Biochemist: Which surface of this bacterial flavodoxin does the 64-residue minibinder cover?

The target sequence is: MAKAIVIYGSTTGSTEELSGSVVEGLTEGGLEVTLKNVVDANVNELKDYEVIVLGSSTWEEGELQDDFIDFHDKMKDVSLTDKKSAVFGLGDSDGYPDTFCKAVDILEEKLKECGAKLIIEGLKIDGDIDDQASNKAKEWALKIAKSI

The starting binder is: QIVYSDEENEGFLAELREVLAEARRSGGLRKRRLRRRAKELFEKIAPNPRFKPIAKGIFKPYPQ

Folding the sequences together gives this model.
Amino acid sequence: MAKAIVIYGSTTGSTEELSGSVVEGLTEGGLEVTLKNVVDANVNELKDYEVIVLGSSTWEEGELQDDFIDFHDKMKDVSLTDKKSAVFGLGDSDGYPDTFCKAVDILEEKLKECGAKLIIEGLKIDGDIDDQASNKAKEWALKIAKSI
Amino acid sequence: QIVYSDEENEGFLAELREVLAEARRSGGLRKRRLRRRAKELFEKIAPNPRFKPIAKGIFKPYPQ
Repeated sequence: MAKAIVIYGSTTGSTEELSGSVVEGLTEGGLEVTLKNVVDANVNELKDYEVIVLGSSTWEEGELQDDFIDFHDKMKDVSLTDKKSAVFGLGDSDGYPDTFCKAVDILEEKLKECGAKLIIEGLKIDGDIDDQASNKAKEWALKIAKSI
Repeated sequence: QIVYSDEENEGFLAELREVLAEARRSGGLRKRRLRRRAKELFEKIAPNPRFKPIAKGIFKPYPQ
């Protein structure tokens, strides 16, 4: 059974809620899933998983969620060669159209720099989490699991 | 998890508004420190279901 880790950075809980839907999709697809808030995660544990899924909201002019900043920096020291990866995140196209979901792009770039393979287009959710967003995240995650 | 009184939560909301406004016009370590304080204030408010949506709204347009 392939092992996956889902790591999220969340300030008020929306990205955390979305990560729950991602976990549901990966689990239904037959993966063994570990879920962590990025504050509780260590970059050195990433090598223990076959599938690495990162999630961050985008702040202001295209910044990572604040707790994710230090983890992203520490990833520079980690090799993830042959690991499969995917990224999800929240943005606000009305408030920040030019930097919509830039956190997804930042994390995808870092994963590639570490040697990981991005196996699906990043999931970019606009605005608040409703049932449609949750279902979209679950289906996205199910596609990840079925490609393993 | 402590649920603070309505009066205490109104005070936390007022501080939250000030902290986030100051963070927007700050940079570097000061901005990071202010954002950490904002998160701490949210965590104090969030256990109260009346006040949680109000506090969450103060963070907009930041996606969360």

Structural biologist: Mostly loops, carrying the target's T11, T12, W59 and Y96, beside an acidic stretch that includes E60, E63, D66, D67 and D70. The binder meets it with its second and third helices and its tail loop, residues 61 to 64. These structures and binding effects may be plausible, but all are computed, not measured.

Biochemist: What comes of changing the tail, P to R at position 61 and Q to K at position 64?

Structural biologist: The pair is expected to reduce affinity. P61 rests on the target's Y96, while Q64 hydrogen-bonds to its S10 and T15. The variant cannot be placed reliably, so neither change can be singled out.

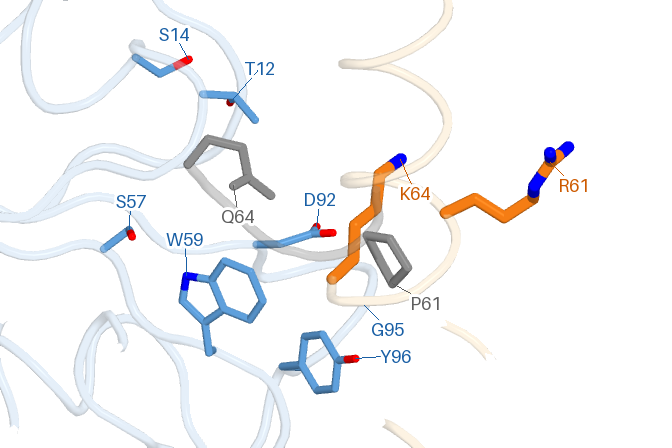
P61R and Q64K overlaid on the parent pose near target T12, W59 and Y96, with old side chains gray, new ones orange and target residues blue. Only one of the repeated predictions is pictured each time, with dashes for its possible hydrogen bonds; a bond that most other predictions lack is treated as absent in the text.

Biochemist: And Q to M at position 64 alone?

Structural biologist: That is expected to enhance affinity. M64 keeps glutamine's contacts, adds a backbone hydrogen bond with the target's S14 and packs against its W59. A flexible, nonpolar side chain plausibly suits that aromatic ring. This becomes the parent sequence.

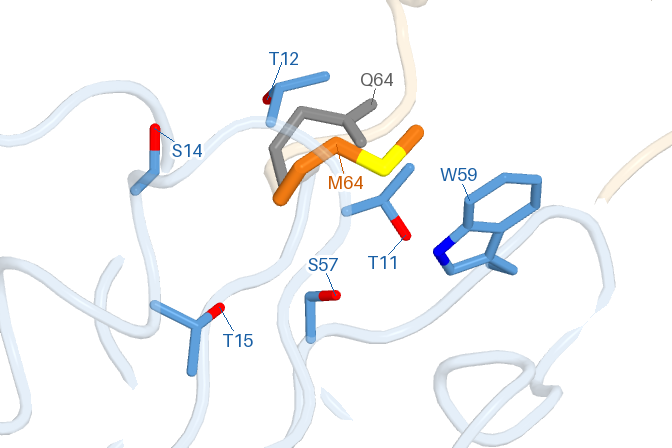
Q64M with target T12, S14, T15 and W59.

Biochemist: How about P to H at position 61 with M to L at position 64?

Structural biologist: Expect a large reduction in affinity. The parent's P61 lies against the target's D92 and Y96, and M64 against T12 and W59. Losing proline's rigidity or adding leucine's branch could matter, but no dependable pose emerges.

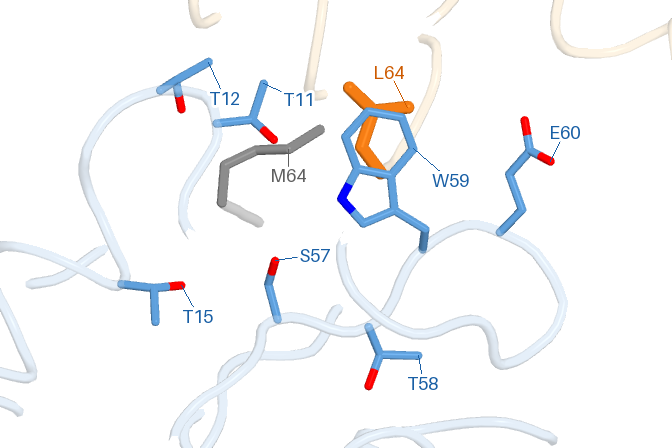
M64L overlaid on the parent pose near target T12, T15 and W59.

Biochemist: In the second helix, what does F to M at position 42 do?

Structural biologist: It is expected to reduce affinity, although both side chains touch the target's T12. The binder's P63 and M64 lose backbone hydrogen bonds, so the ring may help seat the tail.

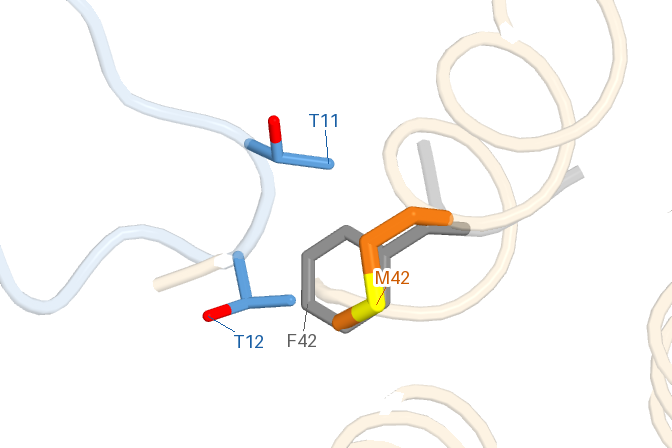
F42M with target T11 and T12.

Biochemist: What about R to Y at position 24, in the first helix?

Structural biologist: Reduced affinity is expected. R24 only grazes the target's E60, whereas tyrosine packs against it. However, the binder's Y62 stops packing on E60 and P61 leaves Y96. The new contact seems to displace others, and it removes a positive charge near an acid.

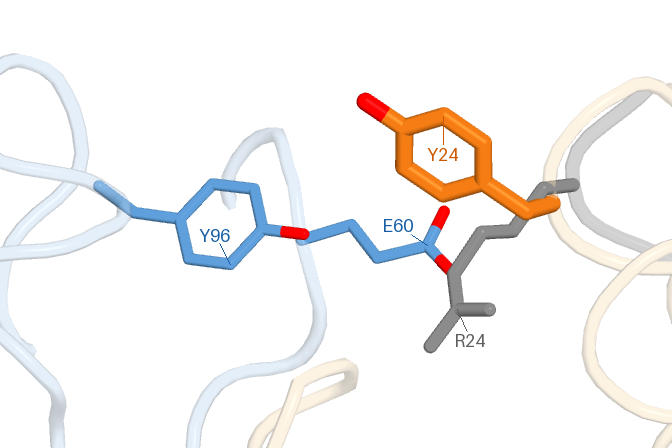
R24Y with target E60 and Y96.

Biochemist: And R to H at position 35, in the second helix?

Structural biologist: This is expected to reduce affinity sharply. R35 lies against the target's W59 and D66 and forms salt bridges with E60 and E63. Histidine, shorter and mostly neutral, probably cannot do both jobs, and the pose becomes uncertain.

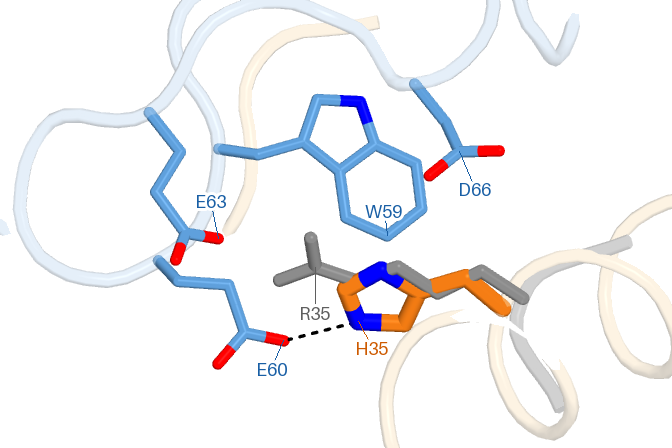
R35H with target W59, E60, E63 and D66.

Biochemist: Suppose the tail takes Y to R at position 62 and M to Q at position 64?

Structural biologist: Together they are expected to reduce affinity. Y62 packs against the target's W59, E60 and Y96, but arginine merely brushes G95. Q64 finds no lasting partner, and the neighbouring P63 loses contacts too. The tail appears to loosen, through either change or both.

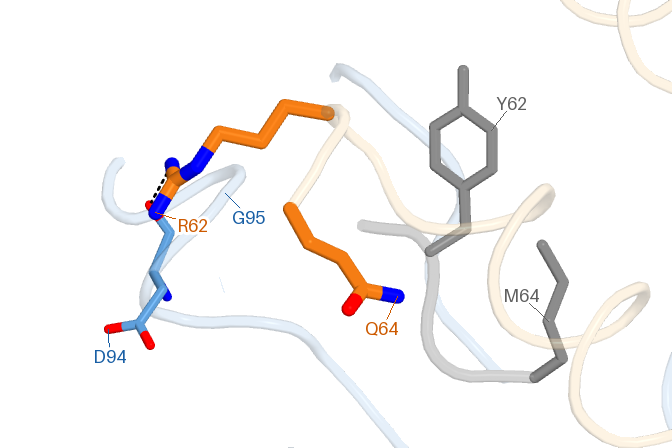
Y62R and M64Q near target D94 and G95, with the old binder overlaid on the new pose.

Biochemist: How does R to Y at position 35 fare?

Structural biologist: Affinity is expected to fall steeply, and no reliable pose remains. Tyrosine could in principle pack on the target's W59 but cannot form salt bridges. Taken with histidine, this suggests the site needs arginine's reach and charge.

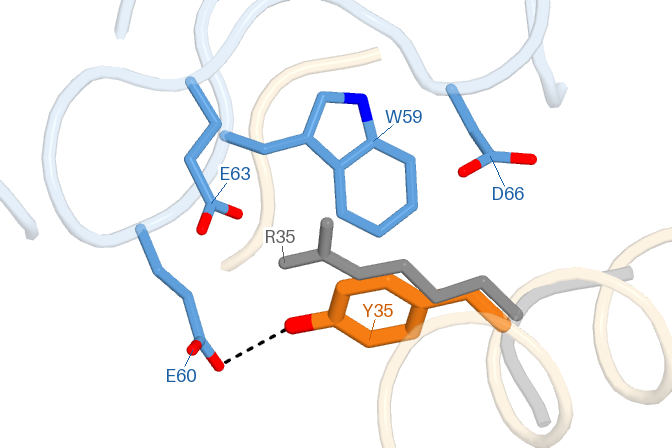
R35Y with target W59, E60, E63 and D66.

Biochemist: What about R to K at position 24 with K to Q at position 56, in the third helix?

Structural biologist: The combination is expected to reduce affinity. Position 24 skims the target's E60 either way. K56 packs on T12 and hydrogen-bonds to S14, whereas glutamine bonds only to the T12 backbone. The contacts differ at 56, but the trial doesn't isolate it.

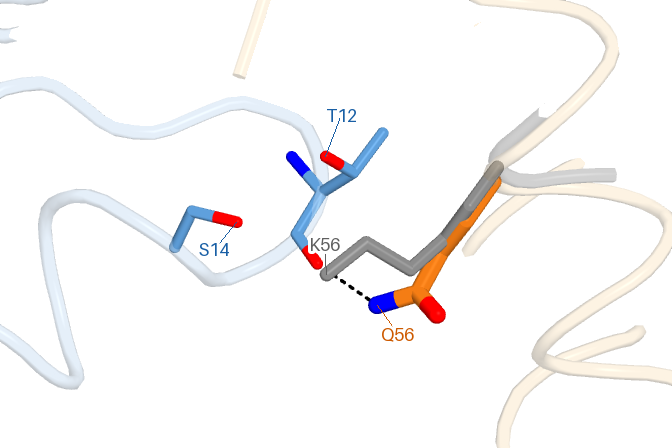
K56Q with target T12 and S14.

Biochemist: And R to K at position 32, in the second helix?

Structural biologist: That is expected to reduce affinity despite preserving the charge. R32 forms salt bridges with the target's D66 and D70 and leans on I69, while lysine hardly reaches D66. Arginine's broad guanidinium group probably spans these acids better.

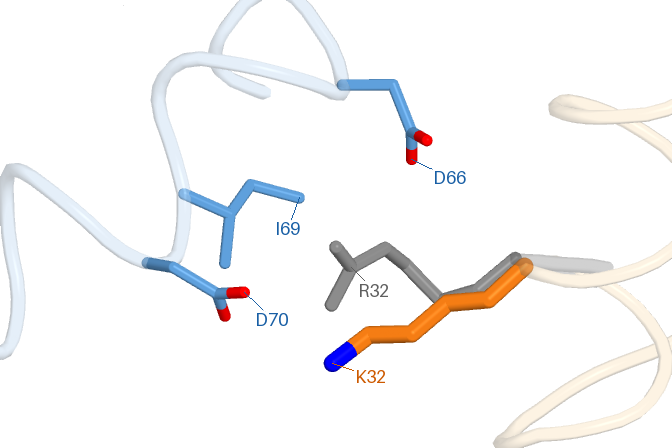
R32K with target D66, I69 and D70.

Biochemist: What happens with P to F at position 63, in the tail?

Structural biologist: Affinity is expected to stay about the same. P63 sits against the target's L90, G91 and D92, with a backbone hydrogen bond to S57. Phenylalanine packs on W59 instead. New hydrogen bonds to Y96 and E60 seem to offset losses, including the binder's K60 salt bridge to D128. The parent sequence stays.

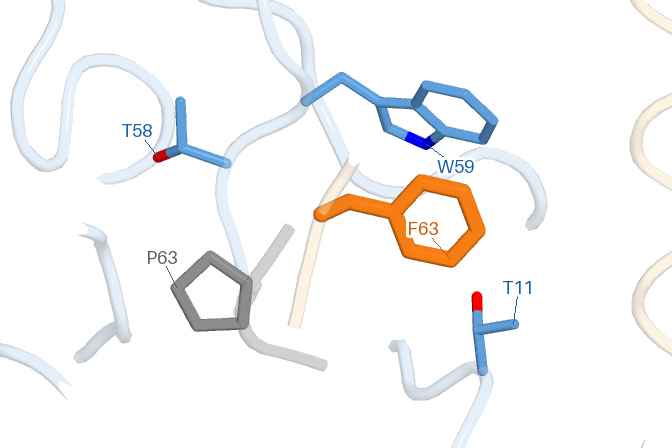
P63F near target T11, T58 and W59, with the old binder overlaid on the new pose.

Biochemist: How about K to L at position 39, in the second helix?

Structural biologist: A large reduction in affinity is expected, with no trustworthy pose. K39 packs on the target's T11 and pairs with D67. Leucine might supply the packing, but would leave that acid without its partner.

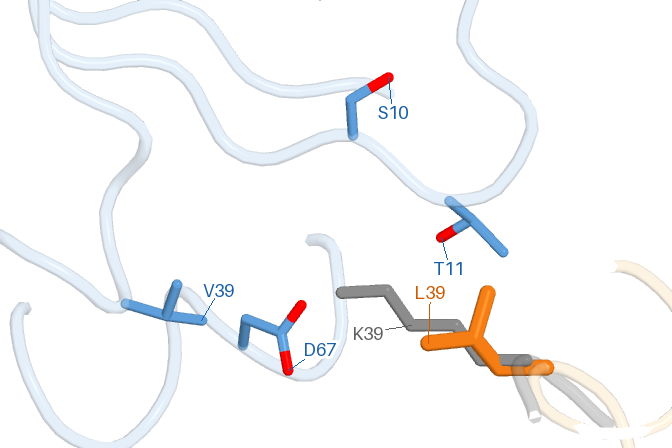
K39L with target T11 and D67.

Biochemist: And F to N at position 42?

Structural biologist: It is expected to reduce affinity greatly, and the binder's placement becomes unclear. Small, polar asparagine probably cannot cover the target's T12 as the ring does. Methionine's milder predicted loss fits a preference for nonpolar bulk.

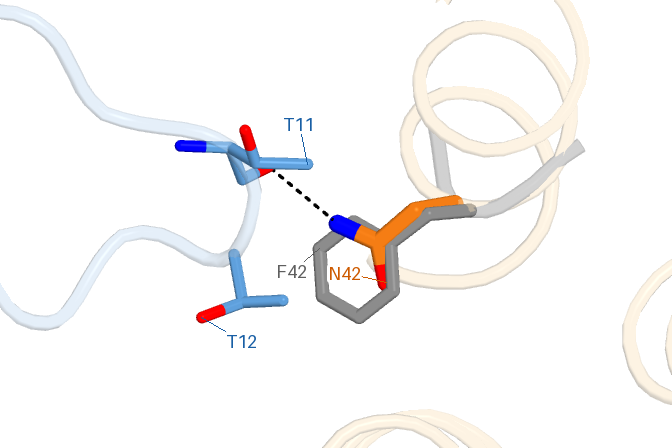
F42N with target T11 and T12.

Biochemist: What does M to E at position 64 do?

Structural biologist: Expect it to reduce affinity. Methionine's packing and backbone hydrogen bonds disappear, and glutamate makes no persistent contact. An extra negative charge may be unwelcome on so acidic a target.

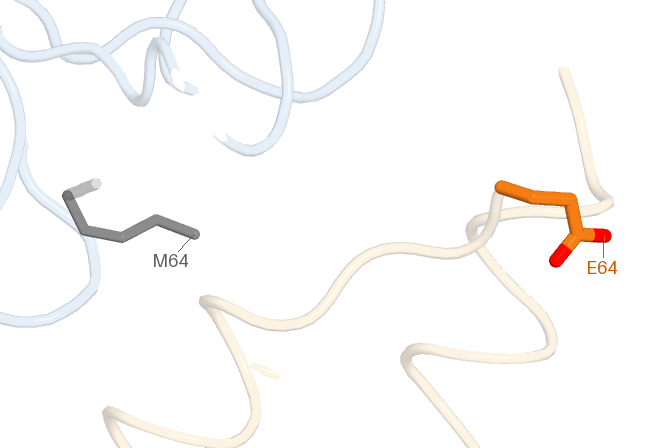
M64E, with the old binder overlaid on the new pose and no target residue near enough to draw.

Biochemist: What of F to L at position 59, in the third helix, with M to N at position 64?

Structural biologist: They are expected to reduce affinity substantially. In the parent sequence, F59 and M64 both pack on the target's T12 and W59, and F59 also covers T11. Shrinking both may strip that patch of cover, but without a credible pose their effects can't be separated.

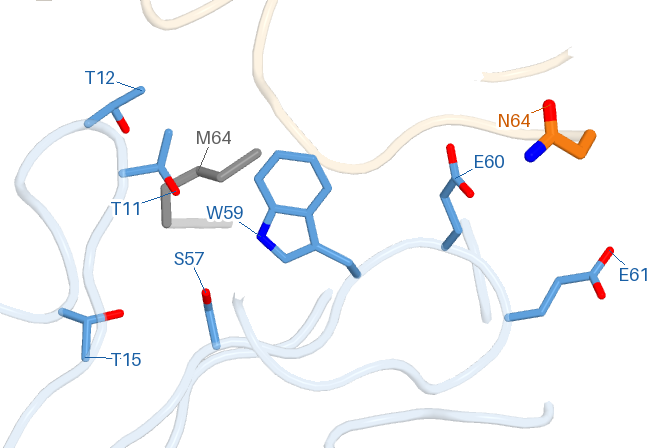
M64N overlaid on the parent pose near target T12, T15 and W59.

Biochemist: And P to L at position 63?

Structural biologist: This is expected to enhance affinity greatly. Leucine leaves proline's site by the target's L90 to D92 and packs on T11, S57, T58 and W59. The binder's M64 now lies by G91, D92 and Y96, while K31 and R35 trade the target's E60 for E61. Phenylalanine also reaches W59 without a predicted gain, so leucine's smaller, branched shape may fit better. This is the new parent sequence.

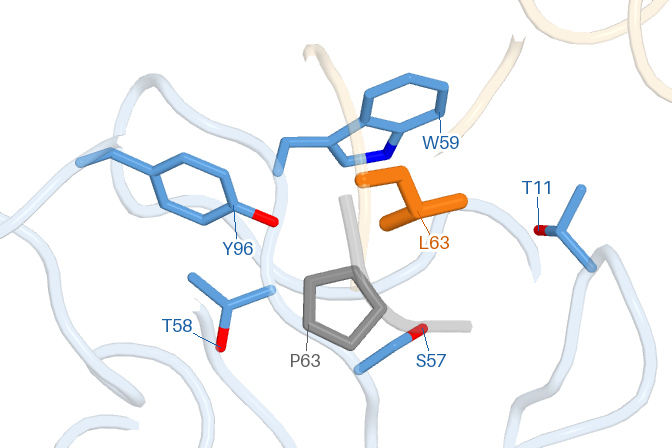
P63L near target T11, S57, T58 and W59, with the old binder overlaid on the new pose.

Biochemist: What about K to L at position 44, in the second helix, with M to Q at position 64?

Structural biologist: The pair is expected to enhance affinity, and both changes are kept. Position 44 has no stable target contact before or after. Like methionine, Q64 packs on the target's G91 and Y96, but it adds hydrogen bonds to the T99 side chain and the backbones of W59, D92, T99 and C101. The rearranged tail may give glutamine polar partners it previously lacked, though L44 could contribute indirectly.

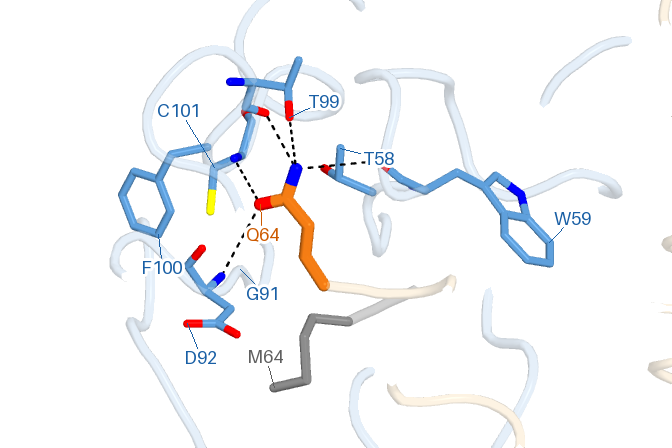
M64Q with target T58, W59, G91, D92, T99 and C101.

Biochemist: Which design comes out best overall?

Structural biologist: That one, with a confidently modelled interface and far better predicted affinity than the start. Position 64 is glutamine again, so only L44 and L63 differ.

Its sequence is: QIVYSDEENEGFLAELREVLAEARRSGGLRKRRLRRRAKELFELIAPNPRFKPIAKGIFKPYLQ

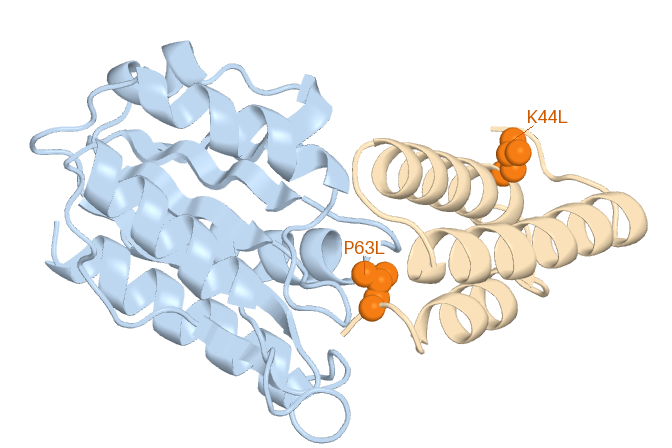
The final complex, with the target pale blue, the binder pale orange and side chains that differ from the start as orange spheres.

Biochemist: So what does this target want from a binder?

Structural biologist: The predictions favor long, positive side chains facing its acids: binder R32 at D66 and D70, R35 at E61 and E63, and K39 at D67. They favor nonpolar cover for the target's T11, T12 and W59, from phenylalanine at binder position 42 and leucine at 63. The binder's K56, F59, P61 and Y62 also carry contacts, though their replacements appear only in paired changes. Position 64 seems to depend on the tail's placement, favoring methionine beside P63 and glutamine alongside L63 and L44.

They disfavor removing those positive charges, swapping arginine for lysine at 32, or placing tyrosine at 24, a small polar residue at 42 or glutamate at 64.